Nanobody mutations against a Moraxella YdaS family helix-turn-helix protein

The site on this YdaS family helix-turn-helix protein from Moraxella posed a problem of mixed chemistry. Across its helices and loops, leucine and phenylalanine side chains lay among acids, a lysine, amides and exposed backbone. A binder had to cover the nonpolar surface while leaving the polar groups either a partner or access to water.

Target sequence: MNYQEKYRQLSELFDTQQAMANALGCSQPLVWKLINGKVYMSAHIAIRAEYVTNGKFKAVDLCPRLAEIEKMKAPSGN

Starting nanobody sequence: QVQLQESGGGLVQAGGSLRLSCAASRSKYKIKYMNWYRQPPGMQRELVATIFINGPTEYADSVKGRFTISRDRARNTVYLQMNSLKPEDTGVYYCNANIRLRGEVKLQQYWGQGTQVTVSS

All structures and binding changes described here were predicted by computation, not observed in experiments. Residues are numbered sequentially along each chain, without an antibody numbering scheme. Each round mutated the best nanobody so far, called the incumbent.

Round 1 put tyrosine in place of Asn98 in CDR3, which according to the structural model greatly decreased binding. The asparagine had hydrogen bonded to target Asn54, whereas the variant could not be reliably placed on the target. A large ring may not have fitted where the small amide sat.

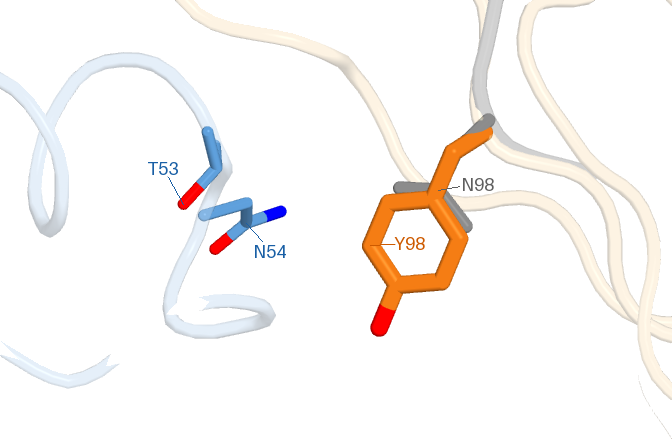
Tyrosine (orange) in place of Asn98 (gray), with target Thr53 and Asn54 (blue). Here and below, any dashes link polar atoms that lie close in one sampled model; the discussion ignores those that don't recur across predictions.

With arginine in place of its own Asn54 in round 2, the nanobody was predicted to bind about as before. Both side chains rested against target Glu12 from CDR2, and the added positive charge formed no salt bridge with that acid. Binder Asn98 lost its hydrogen bond to target Asn54 at no evident cost. The starting design remained the incumbent.

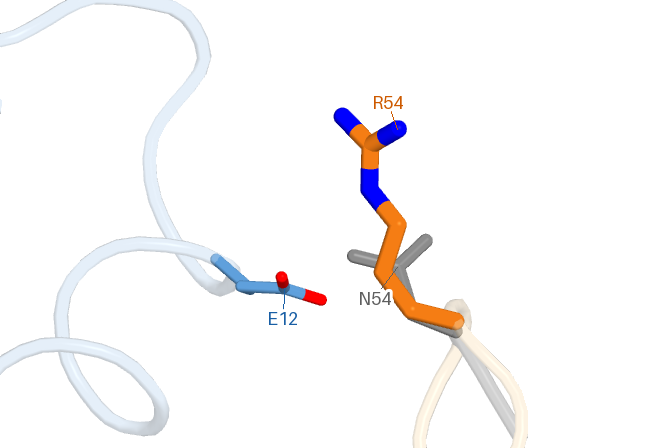
Arginine in place of binder Asn54, with target Glu12.

Round 3 combined arginine in place of Lys32 in CDR1 with leucine in place of Arg100 in CDR3, and the modelled interaction was favoured. Arg32 kept the lysine's salt bridge to target Asp15 and contact with target Leu13, while adding hydrogen bonds to the backbone of target Glu12 and Leu13 and contact with target Phe14. Leu100 lay against Phe14, as the arginine had.

A guanidinium group can donate hydrogen bonds over a wider span than an amine, and leucine offers an aromatic ring an uncharged neighbour, so either mutation could have helped. Other CDR3 contacts shifted, with Lys106 gaining a hydrogen bond to the backbone of target Tyr51 and Asn98 losing its bond to target Asn54. Both mutations were carried forward.

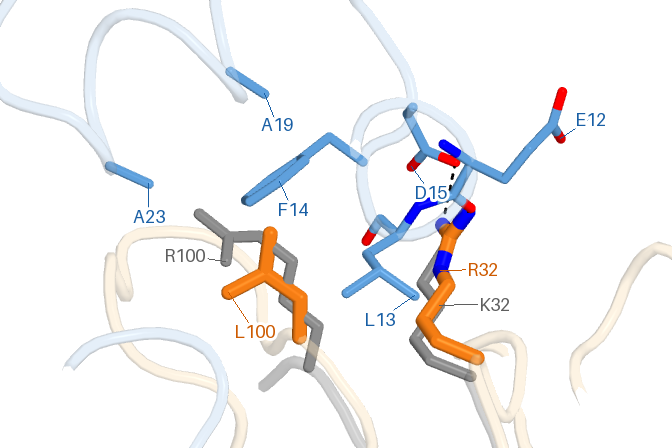
Arginine in place of Lys32 and leucine in place of Arg100, with target Glu12, Leu13, Phe14 and Asp15.

In round 4, predicted affinity with phenylalanine in place of Asn98 was severely compromised. The incumbent's asparagine only grazed target Asn54, yet replacing it left no credible bound arrangement. This pointed to bulk, more than a missing hydrogen bond, as the trouble with both aromatic replacements.

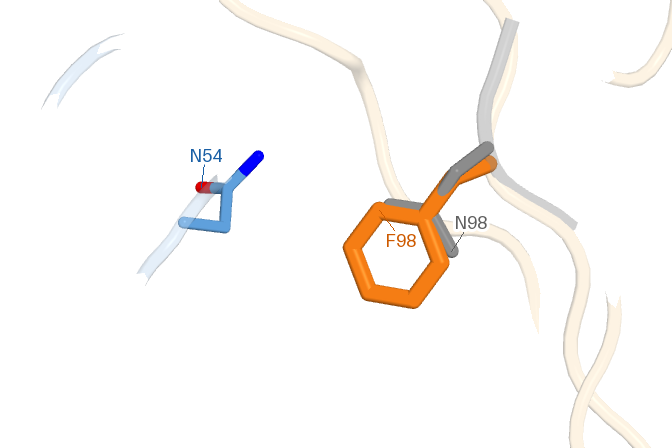
Phenylalanine in place of Asn98, with target Asn54.

The round 5 variant, with methionine in place of Arg32 and isoleucine in place of Leu107, behaved in the model as a much poorer binder. Arg32 had paired with target Asp15, while Leu107 in CDR3 had touched target Leu13 and Thr53 and made backbone hydrogen bonds to target Val52 and Asn54. No dependable complex emerged. The lost charge or the branching close to the backbone could have been responsible, but the two were not separated.

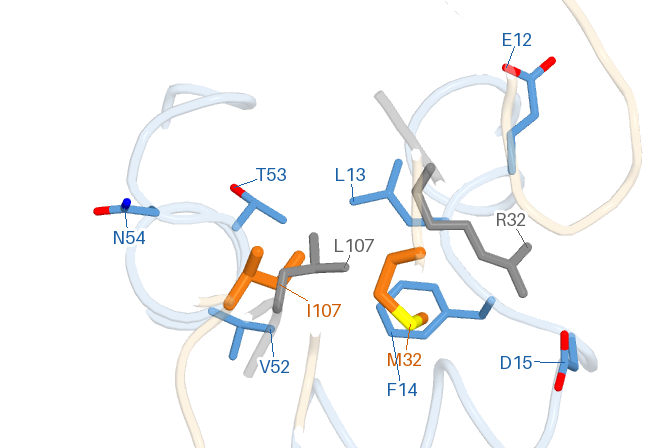
Methionine in place of Arg32 and isoleucine in place of Leu107, with target Leu13, Asp15, Val52, Thr53 and Asn54.

Round 6 put phenylalanine in place of Tyr33 in CDR1, and according to the model this increased binding. The ring stayed against target Leu13 and Lys56 but gave up a hydrogen bond to the backbone of target Thr53. Binder Asn98 regained its bond to target Asn54, while binder Arg32 and Leu107 shed some contacts. The hydroxyl may have cost more to bury than its bond repaid. Phe33 joined the incumbent.

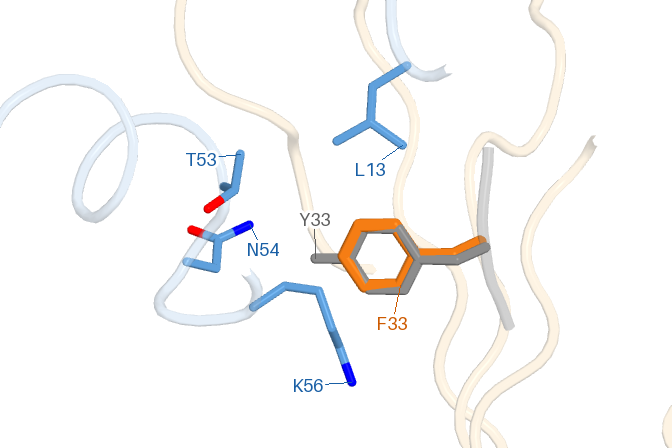
Phenylalanine in place of Tyr33, with target Leu13, Thr53, Asn54 and Lys56.

Given tyrosine in place of Lys106 in round 7, the nanobody was expected to bind far more loosely. This CDR3 lysine had lain along target Tyr51 and Val52 and hydrogen bonded to the Tyr51 backbone and target Asn54. Tyrosine preserved only the packing, and binder Lys30, Asn98 and Gln109 also lost interactions. The position seemed to need a flexible hydrogen bond donor.

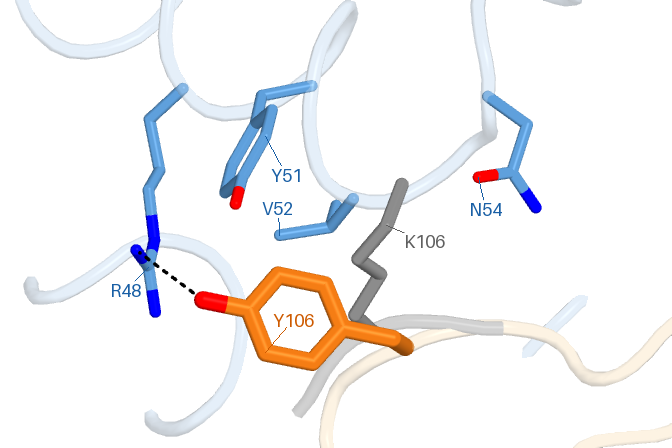
Tyrosine in place of Lys106, with target Arg48, Tyr51, Val52 and Asn54.

With tyrosine in place of Phe52 in round 8, the computed interaction was disfavoured. Either CDR2 ring sat against target Gln9, Lys56 and Phe57, so local contacts did not explain the decline. Binder Asn98 lost its hydrogen bond, although that had been tolerated before. Partial burial of an unpaired hydroxyl was one possible cause.

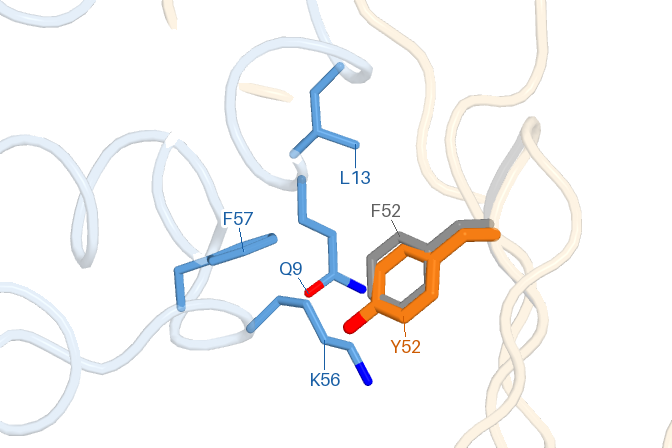
Tyrosine in place of Phe52, with target Gln9, Leu13, Lys56 and Phe57.

Round 9 put glutamate in place of Leu107, and predicted affinity fell sharply. Leucine had covered target Thr53 while its backbone bonded to target Val52 and Asn54. The variant had no well-defined binding mode, perhaps because a carboxylate was costly to strip of water so near the paired backbones.

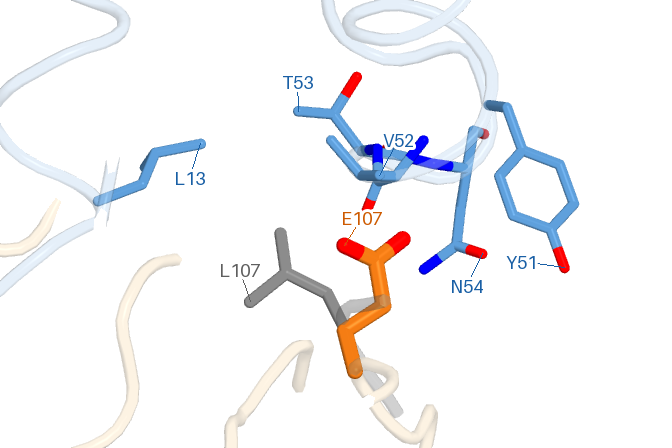
Glutamate in place of Leu107, overlaid on the incumbent's pose, with target Val52, Thr53 and Asn54.

The round 10 variant, with serine in place of binder Asn54, was modelled as roughly equivalent to the incumbent. Simple contact with target Glu12 became a hydrogen bond, which may have been worth little in competition with water. The serine was not kept.

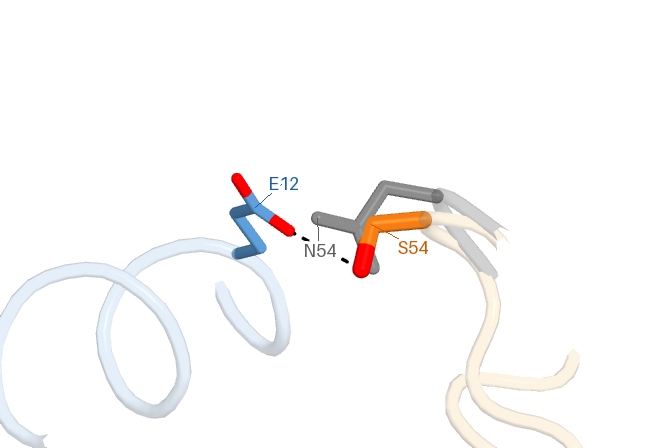
Serine in place of binder Asn54, with target Glu12.

In round 11, leucine in place of Phe33 decreased binding according to the model. Leucine still reached target Leu13 and Lys56, but that lysine lost its hydrogen bond from binder Asn35 and gained a salt bridge with binder Glu58. A flat ring probably fitted this surface better than a branched chain.

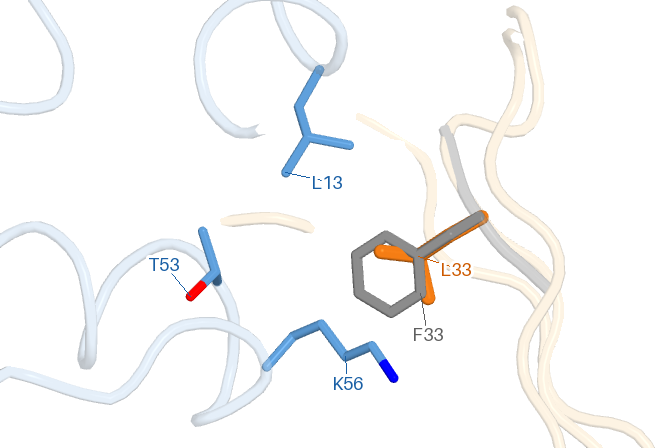
Leucine in place of Phe33, with target Leu13, Thr53 and Lys56.

With glutamate in place of Gln109 in round 12, the nanobody was predicted to hold the target much as before. Both CDR3 side chains leaned on target Asn54, suggesting that the contact tolerated a negative charge. The binder's own Asn54 picked up a hydrogen bond to target Glu12, but the incumbent stood.

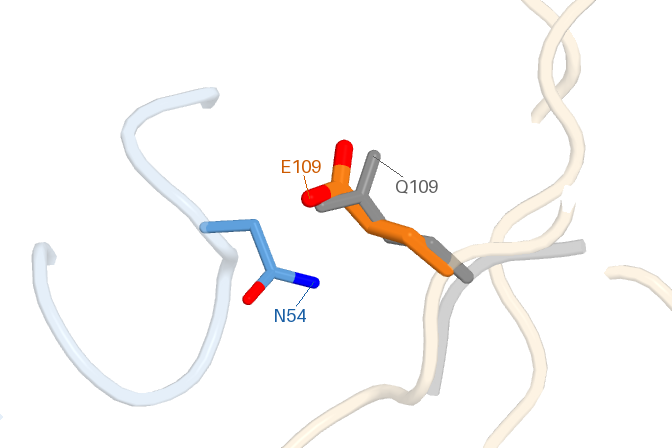
Glutamate in place of Gln109, with target Asn54.

Round 13 paired arginine in place of Lys30 in CDR1 with asparagine in place of Thr50 in CDR2, and the modelled interaction was strongly disfavoured. Lys30 had formed a salt bridge with target Asp15, whereas Arg30 found no lasting partner on the target. Asn50 kept the threonine's hydrogen bond to target Lys56 and added packing, but Lys56 again exchanged binder Asn35 for binder Glu58. Either disturbance could have accounted for the loss.

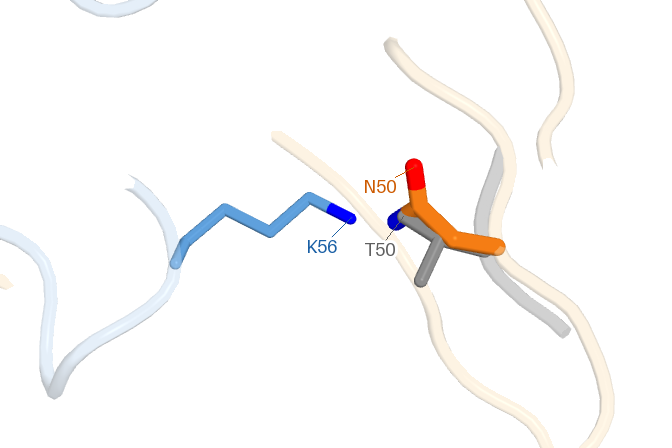
Asparagine in place of Thr50, with target Lys56.

For alanine in place of Leu107 in round 14, computed affinity was heavily compromised. No trustworthy complex was obtained, although alanine could in principle make the same backbone bonds to target Val52 and Asn54. Leucine's bulk against target Thr53 may have held that backbone in position, and charge alone could not explain the losses here.

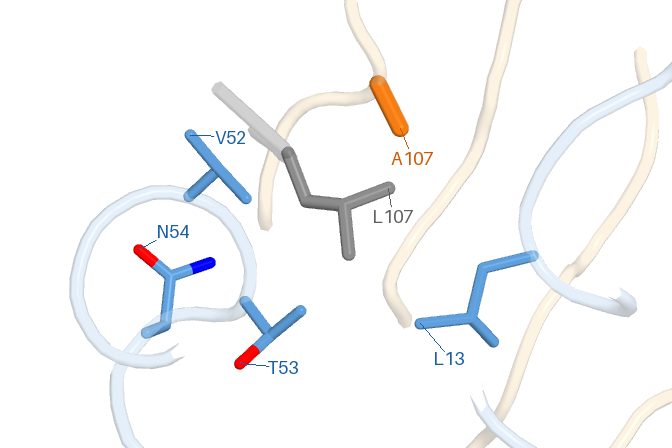
Alanine in place of Leu107, overlaid on the incumbent's pose, with target Leu13, Val52, Thr53 and Asn54.

The round 15 variant, with lysine in place of Asn98, behaved as a far weaker binder in the prediction. Asparagine had hydrogen bonded to target Asn54, and lysine left the nanobody's placement uncertain despite also being a donor. As with the rings, the side chain was plausibly too long for the space.

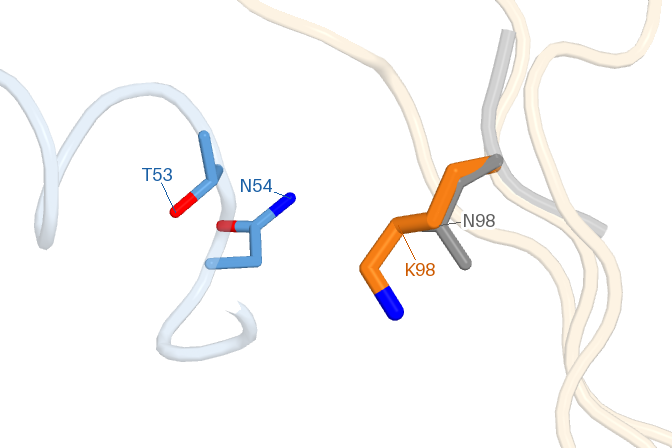
Lysine in place of Asn98, with target Thr53 and Asn54.

Round 16 put alanine in place of Phe52, which greatly decreased modelled binding. Without the ring that had spanned target Gln9, Lys56 and Phe57, the nanobody found no convincing position. A methyl group presumably covered too little of that surface.

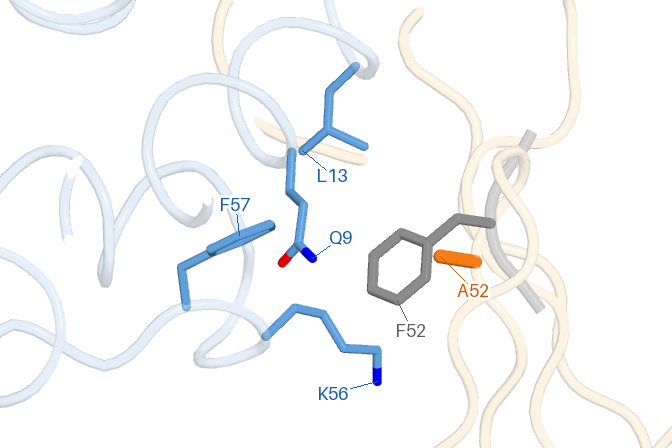
Alanine in place of Phe52, with target Gln9, Leu13, Lys56 and Phe57.

With arginine in place of Pro56 in round 17, the nanobody was predicted to bind more tightly. The CDR2 proline had scarcely reached target Gln9, whereas arginine settled against it, and binder Asn54 went from touching target Glu12 to hydrogen bonding with it. No new salt bridge appeared, so longer reach or a freer loop backbone may have supplied the gain. Arg56 was carried forward.

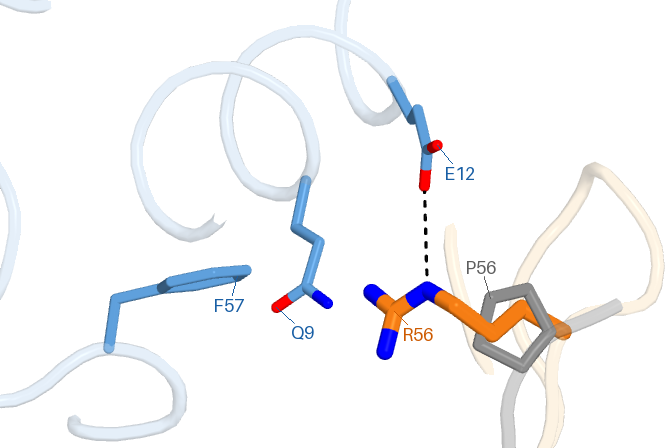
Arginine in place of Pro56, with target Gln9, Glu12 and Phe57.

In round 18, with serine in place of Leu107, the computed interaction was heavily disfavoured. The packing on target Thr53 and backbone bonds to target Val52 and Asn54 gave way to an unresolved binding mode. Like glutamate and alanine, serine probably lacked the nonpolar bulk needed here.

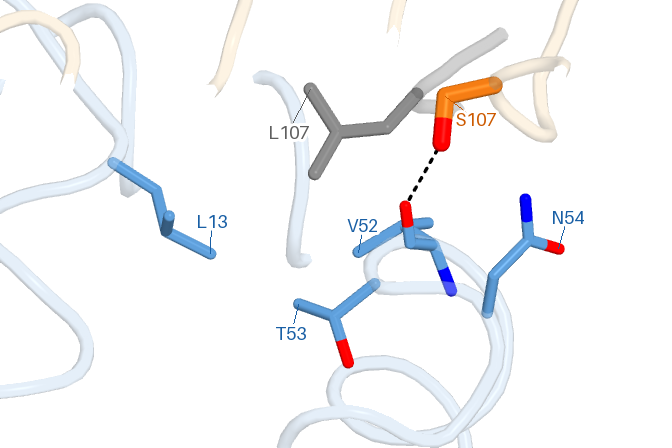
Serine in place of Leu107, with target Leu13, Val52, Thr53 and Asn54.

The best design overall came from round 17 and carried arginine in place of Lys32, phenylalanine in place of Tyr33, arginine in place of Pro56 and leucine in place of Arg100. It was predicted to bind far better than the starting nanobody, and its interface was modelled with confidence.

Final nanobody sequence: QVQLQESGGGLVQAGGSLRLSCAASRSKYKIRFMNWYRQPPGMQRELVATIFINGRTEYADSVKGRFTISRDRARNTVYLQMNSLKPEDTGVYYCNANILLRGEVKLQQYWGQGTQVTVSS

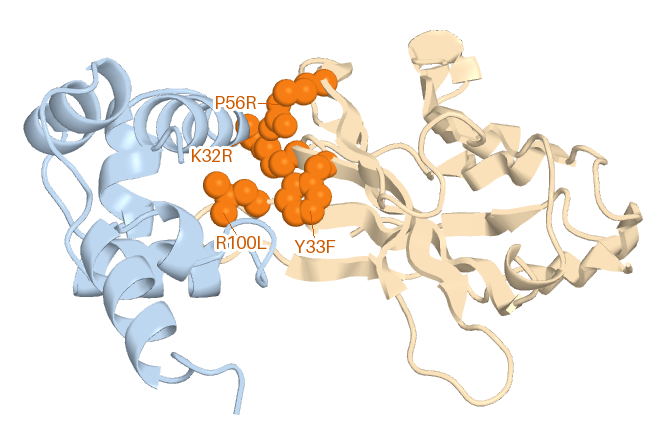
The final complex, with the target in pale blue, the nanobody in pale orange and side chains that differ from the start as orange spheres.

The predictions favoured a binder built around nonpolar side chains of particular shapes. Phenylalanine was preferred at binder positions 33 and 52, both against target Lys56, with Phe33 also covering target Leu13. Leucine was preferred at position 107, where it lay on target Thr53 and its backbone bonded to target Val52 and Asn54.

Around these, the favoured design met target Asp15 with Lys30 and Arg32, target Lys56 with Asn35 and Thr50, and target Asn54 with a compact Asn98 and a flexible Lys106. Arg56 against target Gln9 improved predicted binding by itself, while Leu100 against target Phe14 was introduced only together with Arg32. Binder positions 54 and 109 accepted the polar alternatives tried, without gain.

The predictions argued against larger side chains at binder position 98, small or acidic ones at 107, tyrosine at 106, and either a ring hydroxyl or loss of the ring at 33 and 52. They also gave reason for caution in disturbing the partners of target Asp15 and Lys56 at binder positions 30, 32 and 50, although that evidence came only from paired mutations.